Engineer: The target is the regulatory protein RecX from Atribacterota, possibly just one domain of it: MGKELSEQEIGKIISEDKTTRGKEYLLRLLSRRIYSRYEISGKLKNKGYPEKIIANLIFWLENNNYINDEFFAEMWTQFRLKNKPIGKYRLNQELRIKGIKKEIIQKVIDKTYNEIDEITLARNLIEKKIESSKIKNIKIDPKKIYNFLLRRGFSGEVSKNIYNELNNKNTVTSDK

The starting design is an 80-residue minibinder: SIEEKLEKFLENPTPEGAEKFFKEVNKAGIYTSDDKEDMGDEVLDAAKSYSAEEKVELLKAMNKSKVGVEIYIFYYEAQL

Structure prediction before any mutation:
Amino acid sequence: MGKELSEQEIGKIISEDKTTRGKEYLLRLLSRRIYSRYEISGKLKNKGYPEKIIANLIFWLENNNYINDEFFAEMWTQFRLKNKPIGKYRLNQELRIKGIKKEIIQKVIDKTYNEIDEITLARNLIEKKIESSKIKNIKIDPKKIYNFLLRRGFSGEVSKNIYNELNNKNTVTSDK
Amino acid sequence: SIEEKLEKFLENPTPEGAEKFFKEVNKAGIYTSDDKEDMGDEVLDAAKSYSAEEKVELLKAMNKSKVGVEIYIFYYEAQL
């Protein structure tokens, strides 16, 4: 014949059950894609997990190498540049949105853009955009090209260099 | 034209306006996912002074047409 459980014993059982269910949930999430620490924390918070349990679950994930923000940042960068290349400022912004620490972001950016010429990326993007505009029979505004590059995260210097290259090729003689 | 409609929409971006505009972009059939991403970036720039709540509603409306702004929805929702 069992004894009645104290409030402390009931609280422990509930906490252990929530932790076990949290682990199962997290393993299902991670079976489909990688996540940053910040993303995992946000998902647990949205499901109503207490901060103490969130911290324990994150520690467990990190201790077992189920999450790693440095690895996440490297994989995000490879994916992003392969599919839709961006400049360093946009990559910095996207990784910050994912909650990656500044030191990790700087390391990944330095590694990536030491190996990849940012001005060459910008030039290739603009060549594609110009070609697409011709197919659409849409007139290209050089100021719109400059702003497009800024939005894609290229520096003002890179964006200006490409803008100037376009003006030289078009042989525009504007004076006002 | 789509370019003219974009300019008018950018003067006062609203979730209803975003739904209407991007449905027309998709109906035209000549705009790539890159074109839509750039248009989405222009909308966010025009809405830079909006509250996080207003940005989330705008972004969700754009995402109904698969504009590619999911990362920003997550970001601004976390601020609420």

Where does it sit?

Analyst: Across two patches. The binder's acidic helix 3 faces target R80, K84, R90, R151 and R152, and the loop before it lies against target K136. Its helix 5 rests on target Y38, E39, W76, E94, I97 and K98. All structures and binding changes here are computed, and none is confirmed by measurement.

Engineer: The first round combines D45E and A52V. Is that variant predicted to bind more strongly?

Analyst: Yes, it appears to, and it becomes the incumbent, the best design so far and the base for further edits. On helix 3, D45 has no lasting target contact, while E45 grazes target R151. Position 52, on helix 4, has none either way. Binder E42 also gains a salt bridge to R151, and binder F74 reaches target I97. Neither edit can be credited alone.

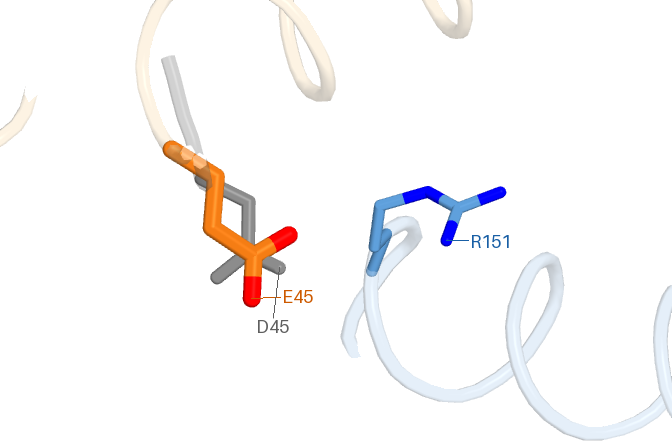
D45E beside target R151, with the old side chain gray, the new one orange and the target's residues blue. In every panel, a dashed line is a polar contact in that particular model; the text goes by what most predictions agree on, which may be fewer bonds.

Engineer: After Y72Q, does predicted binding go down?

Analyst: Yes, sharply. Y72 on helix 5 lies against target I97, and with glutamine the binder has no reliable placement. A flexible amide is probably a poor substitute for a ring on that nonpolar side chain.

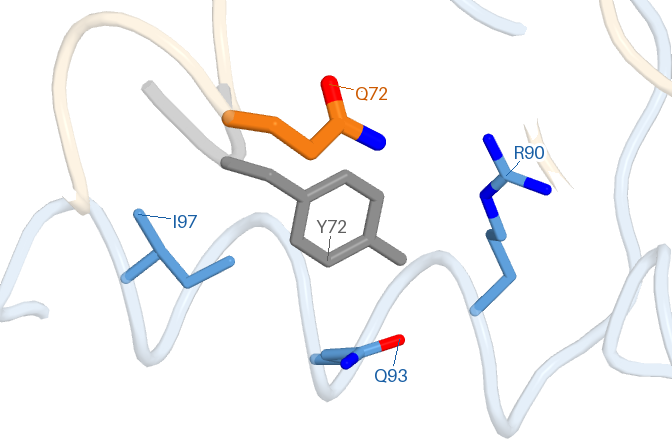
Y72Q with target R90, Q93 and I97.

Engineer: True or false: with I30V, the binder is expected to bind less well than the incumbent.

Analyst: True, so I30 stays. Both side chains touch target K136 from the loop. Valine is one carbon smaller and may cover less of the lysine's hydrocarbon stem.

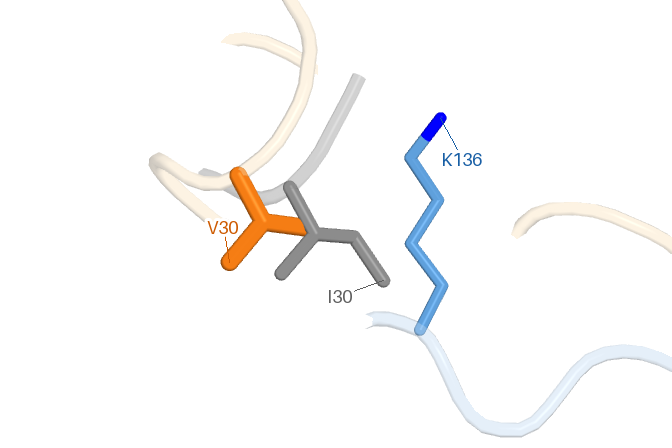
I30V beside target K136.

Engineer: In which direction does Y75K push binding?

Analyst: Steeply upward in the prediction, and K75 joins the incumbent. Tyrosine and lysine both rest on target I97 from helix 5, so the contacts don't explain the gain.

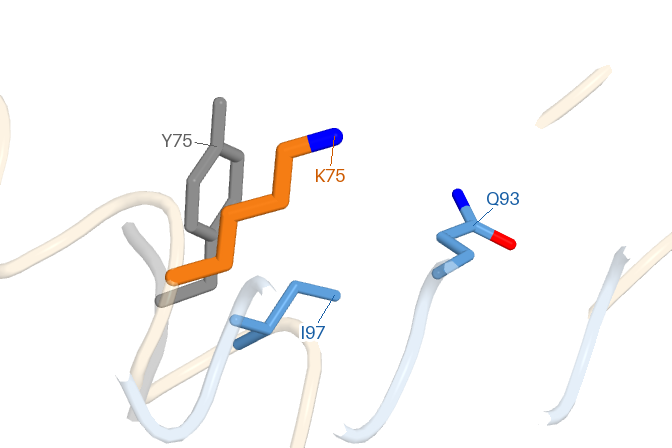
Y75K with target Q93 and I97.

Engineer: What would you expect Y31R to do to binding, if anything?

Analyst: Probably weaken it greatly. Y31 in the loop leans on target K136, and the arginine variant finds no convincing position. Placing a positive charge beside that lysine is a plausible cause.

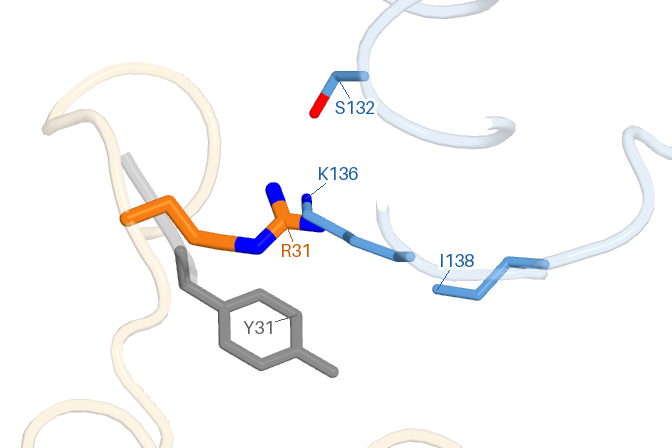
Y31R laid onto the earlier design's pose, with target S132, K136 and I138.

Engineer: Is the I30D variant predicted to bind more strongly?

Analyst: No, far more weakly. Isoleucine lies along target K136, whereas the aspartate variant cannot be placed with confidence. An acid near a lysine sounds attractive, but together with valine, this suggests the position needs nonpolar bulk.

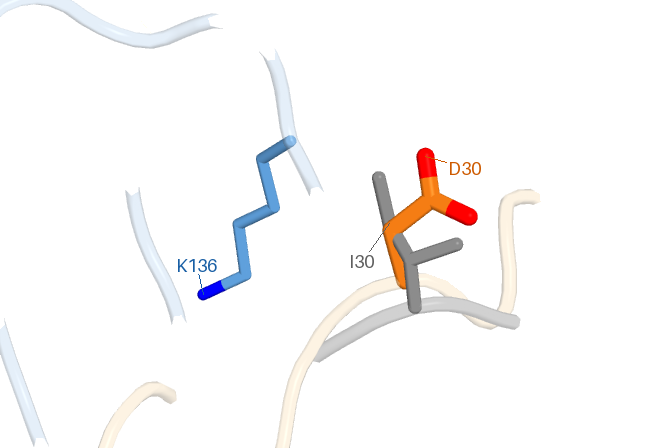
I30D laid onto the earlier design's pose, beside target K136.

Engineer: Does binding drop after E42H?

Analyst: Yes, the predicted drop is large. E42 on helix 3 sits against target R151, and histidine leaves the docking uncertain. A mostly neutral ring may suit that arginine less than a flexible acid does.

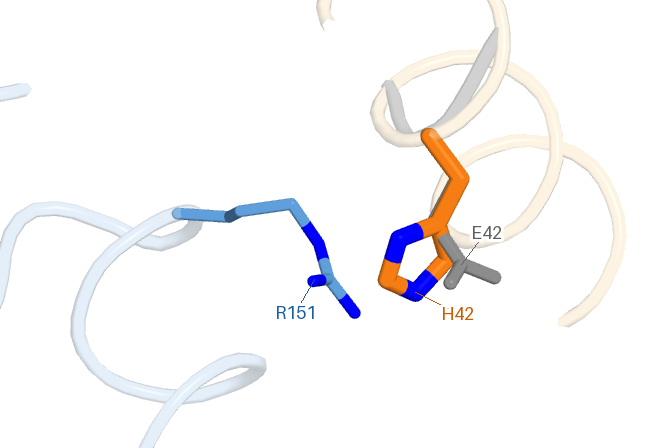
E42H laid onto the earlier design's pose, beside target R151.

Engineer: True or false: with D38Y and K75E together, modelled binding falls below the incumbent's.

Analyst: True, far below. D38 on helix 3 touches target F148 and forms a salt bridge with target R151, while K75 meets target I97. The variant has no dependable pose. One edit swaps an acid for a bulky ring and the other reverses a charge, and this round cannot separate their effects.

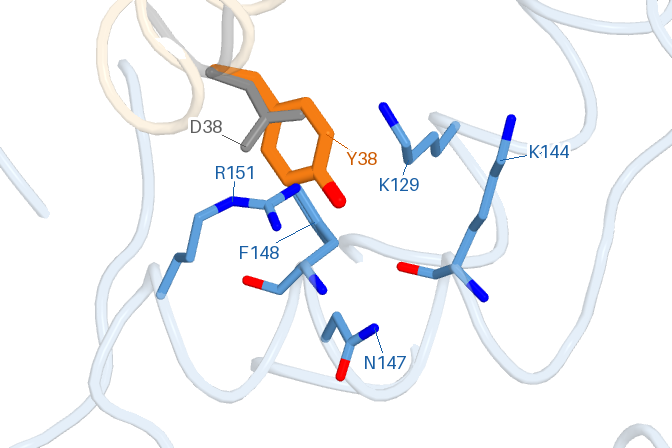
D38Y laid onto the earlier design's pose, with target K129, K144, N147, F148 and R151.

Engineer: Which way does E42A move binding?

Analyst: Well downward, as computed. Alanine gives up glutamate's contact with target R151. Elsewhere, the incumbent's salt bridge from binder E7 to target K144 disappears, as does a close approach of like charges between binder E37 and target E94. With histidine also faring badly, position 42 seems to need glutamate's reach, its charge or both.

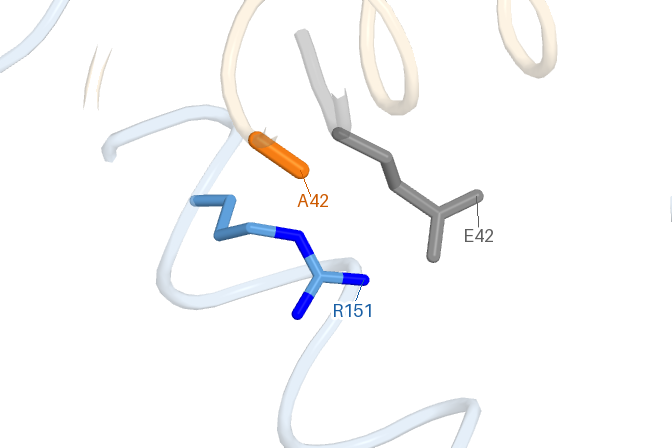
E42A beside target R151.

Engineer: What should I expect from D38E?

Analyst: Probably much weaker binding. The charge is unchanged, yet no trustworthy placement emerges. Aspartate's fit against target F148 and R151 may leave no room for an extra methylene.

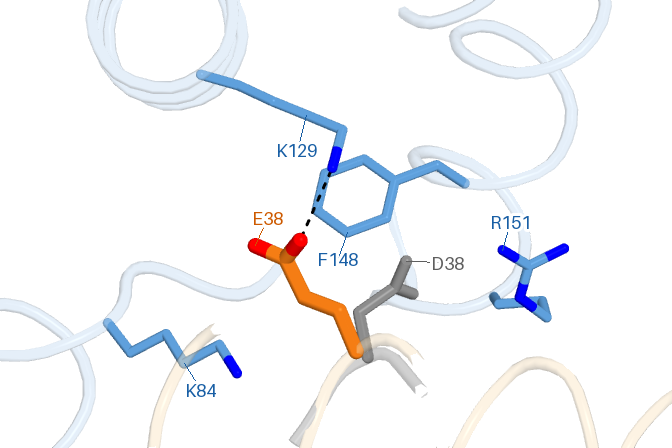
D38E with target K84, K129, F148 and R151.

Engineer: Is E37D predicted to strengthen binding?

Analyst: No, it appears to weaken it. From helix 3, E37 bridges to target R80, K84 and R90, while the shorter aspartate keeps only K84. The binder's E7 bridge goes too. New hydrogen bonds, from binder S33 to target K84 and binder Y72 to target R90, apparently don't compensate. Here the longer acid seems necessary to reach several partners.

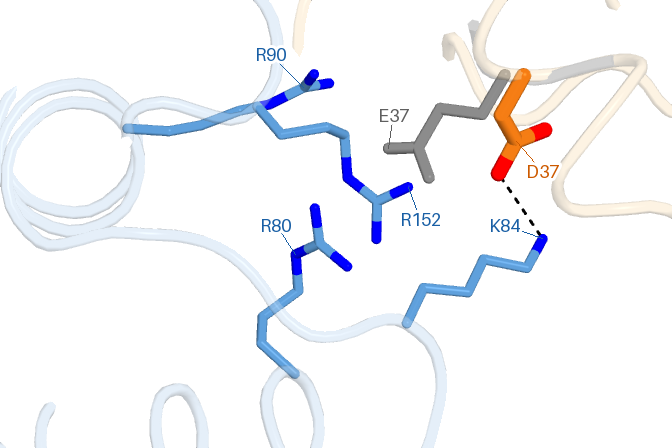
E37D with target R80, K84, R90 and R152.

Engineer: After D34W, does binding go down?

Analyst: No, it is predicted to stay about level, and the incumbent stands. D34 on helix 3 pairs with target R152, whereas tryptophan lies against target K84, L125 and K128. Binder E37 settles against K84 and away from target E94 but loses its bridge to target R90, and binder E7 loses target K144. The new packing may roughly offset the lost salt bridges.

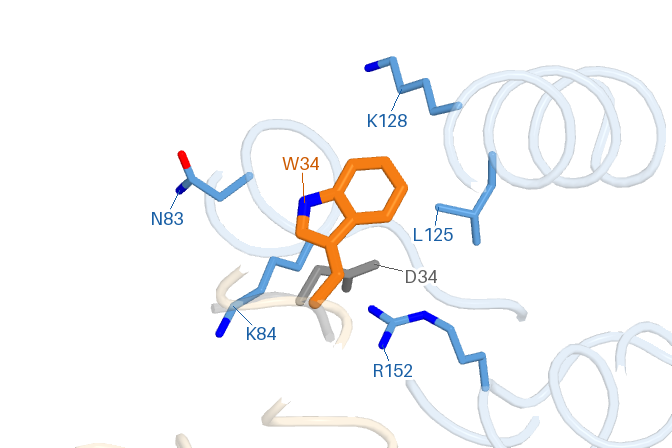
D34W with target N83, K84, L125, K128 and R152.

Engineer: True or false: F74K leaves predicted binding weaker than the incumbent's.

Analyst: True, by a wide margin. F74 on helix 5 spans target Y38, E39 and I97, and with lysine the binder's position is unresolved. Even with an acid nearby, this surface seems to prefer a broad nonpolar ring to a positive charge.

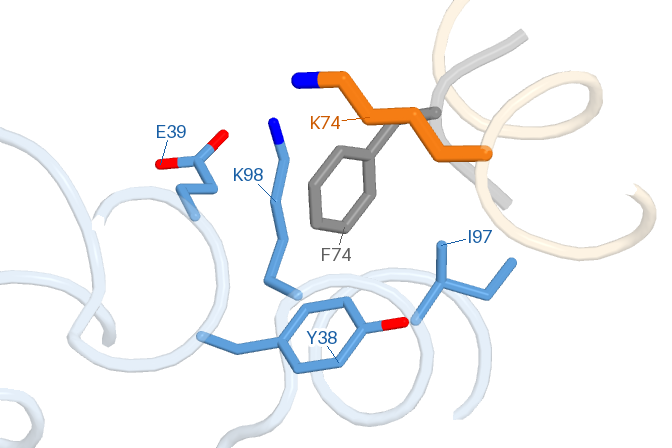
F74K with target Y38, E39, I97 and K98.

Engineer: In which direction does D34M push binding?

Analyst: Upward in the prediction, so M34 is carried forward. It trades the salt bridge with target R152 for packing against target K84, L125, F148 and R152. Binder E37 again gains packing on K84 and eases away from target E94, this time keeping R90. Flexible methionine may fill the space without the disruption tryptophan brings.

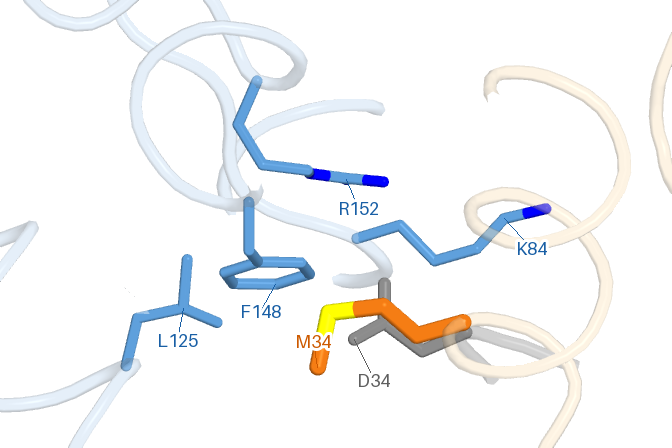
D34M with target K84, L125, F148 and R152.

Engineer: What would you expect from E45N with F74V?

Analyst: Probably weaker binding. N45 loses the glancing contact with target R151, and V74 keeps target I97 but no longer reaches target Y38 or E39. Losing the ring is a plausible cause, though either edit could contribute.

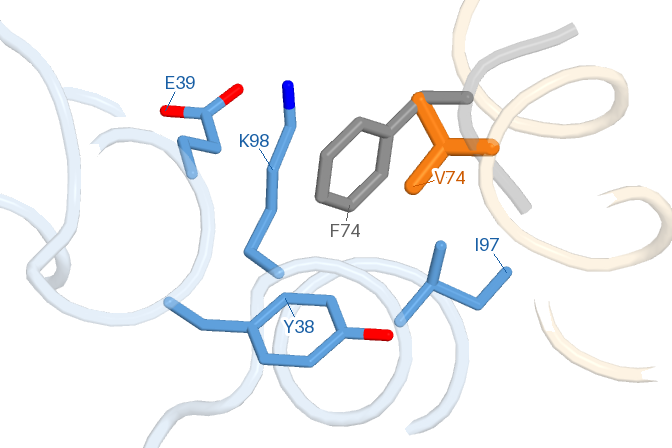
F74V with target Y38, E39, I97 and K98.

Engineer: Is the K75R variant predicted to bind more strongly?

Analyst: No, much more weakly. Arginine keeps the charge and the contact with target I97, and even adds a hydrogen bond to target Q93. The contacts don't account for the loss, but positive charge alone is evidently not enough.

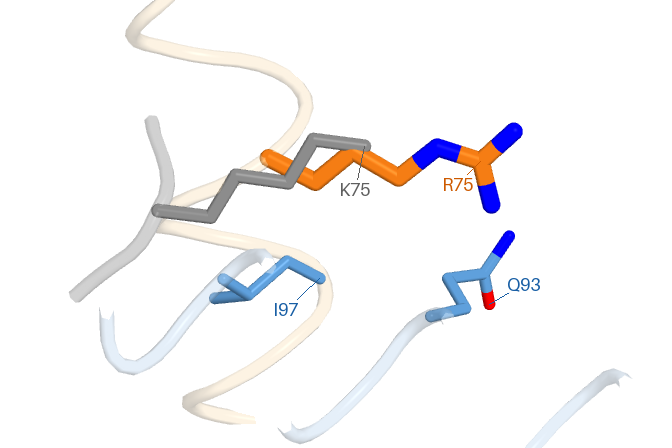
K75R with target Q93 and I97.

Engineer: Does binding fall after I71D?

Analyst: Yes, modelled binding falls a long way. I71 on helix 5 nestles among target W76, E94, I97 and K98. Aspartate keeps only K98, gaining a salt bridge there, and comes close to the like charge of target E39. Binder F74 shifts from target I97 to G42, while binder E37 loses target R90 and nears E94. One new ion pair probably cannot repay the lost packing and added repulsion.

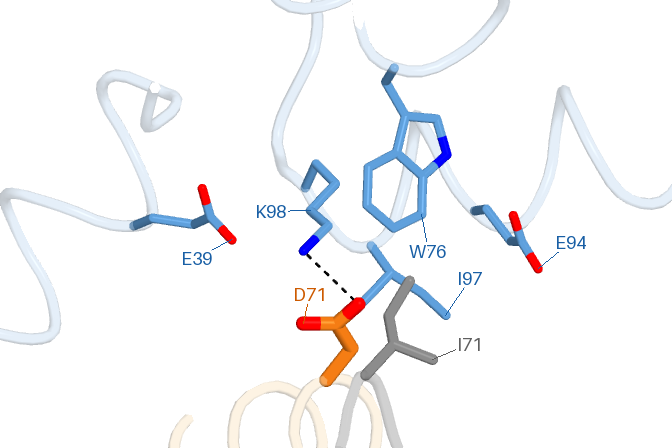
I71D with target E39, W76, E94, I97 and K98.

Engineer: True or false: with K75S, the binder is expected to bind less well than the incumbent.

Analyst: True, far less well. Serine still touches target I97, and binder Y72 gains a hydrogen bond to target R90. Lysine outperforms tyrosine, arginine and serine although all four meet I97, so its advantage remains unexplained.

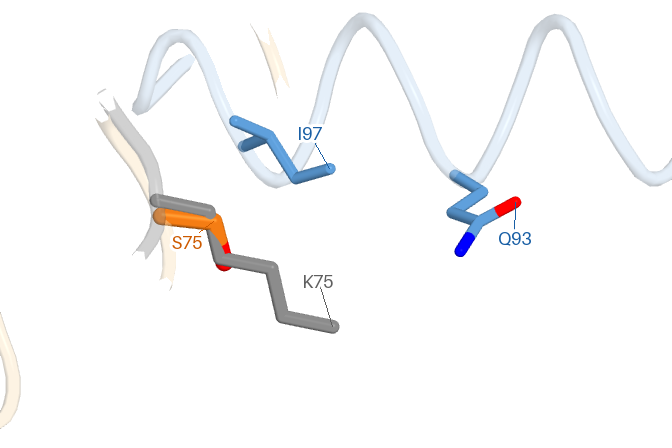
K75S with target Q93 and I97.

Engineer: Which design is best overall?

Analyst: The one carrying D34M, D45E, A52V and Y75K. It has a confidently modelled interface and is predicted to bind far better than the start: SIEEKLEKFLENPTPEGAEKFFKEVNKAGIYTSMDKEDMGDEVLEAAKSYSVEEKVELLKAMNKSKVGVEIYIFKYEAQL

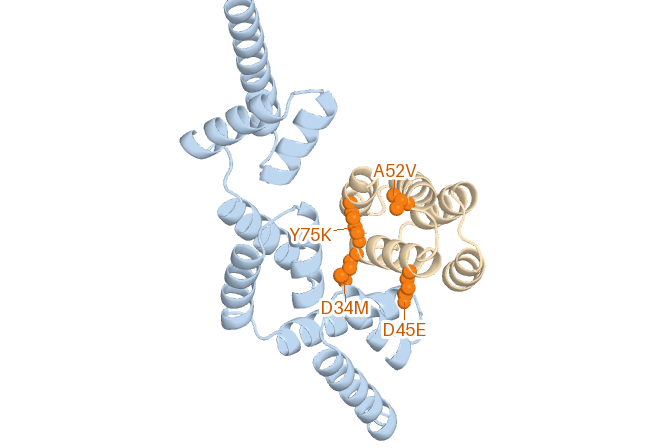
The whole final complex, with the target pale blue, the binder pale orange and the side chains that differ from the start as orange spheres.

Engineer: What does this target want from a binder?

Analyst: On helix 3, the predictions favor acids of particular lengths: glutamate at 37 for target R80, K84, R90 and R152, aspartate at 38 for target F148 and R151, and glutamate at 42 beside R151. Binder E7, D35 and D41 also form salt bridges, with target K144, K136 and R90 respectively, though no edit tests them. At 34, methionine's packing does better than either aspartate or tryptophan.

In the binder's loop, they favor I30 and Y31 against target K136. On helix 5, they favor I71, Y72 and F74 around target I97, with lysine specifically at 75.

They argue against putting charges or smaller side chains at those isoleucine and aromatic positions, even near an opposite charge, and against removing the acid at 42. They also warn against treating similar residues as interchangeable: I30V, E37D, D38E and K75R all look mild, and all lower predicted binding.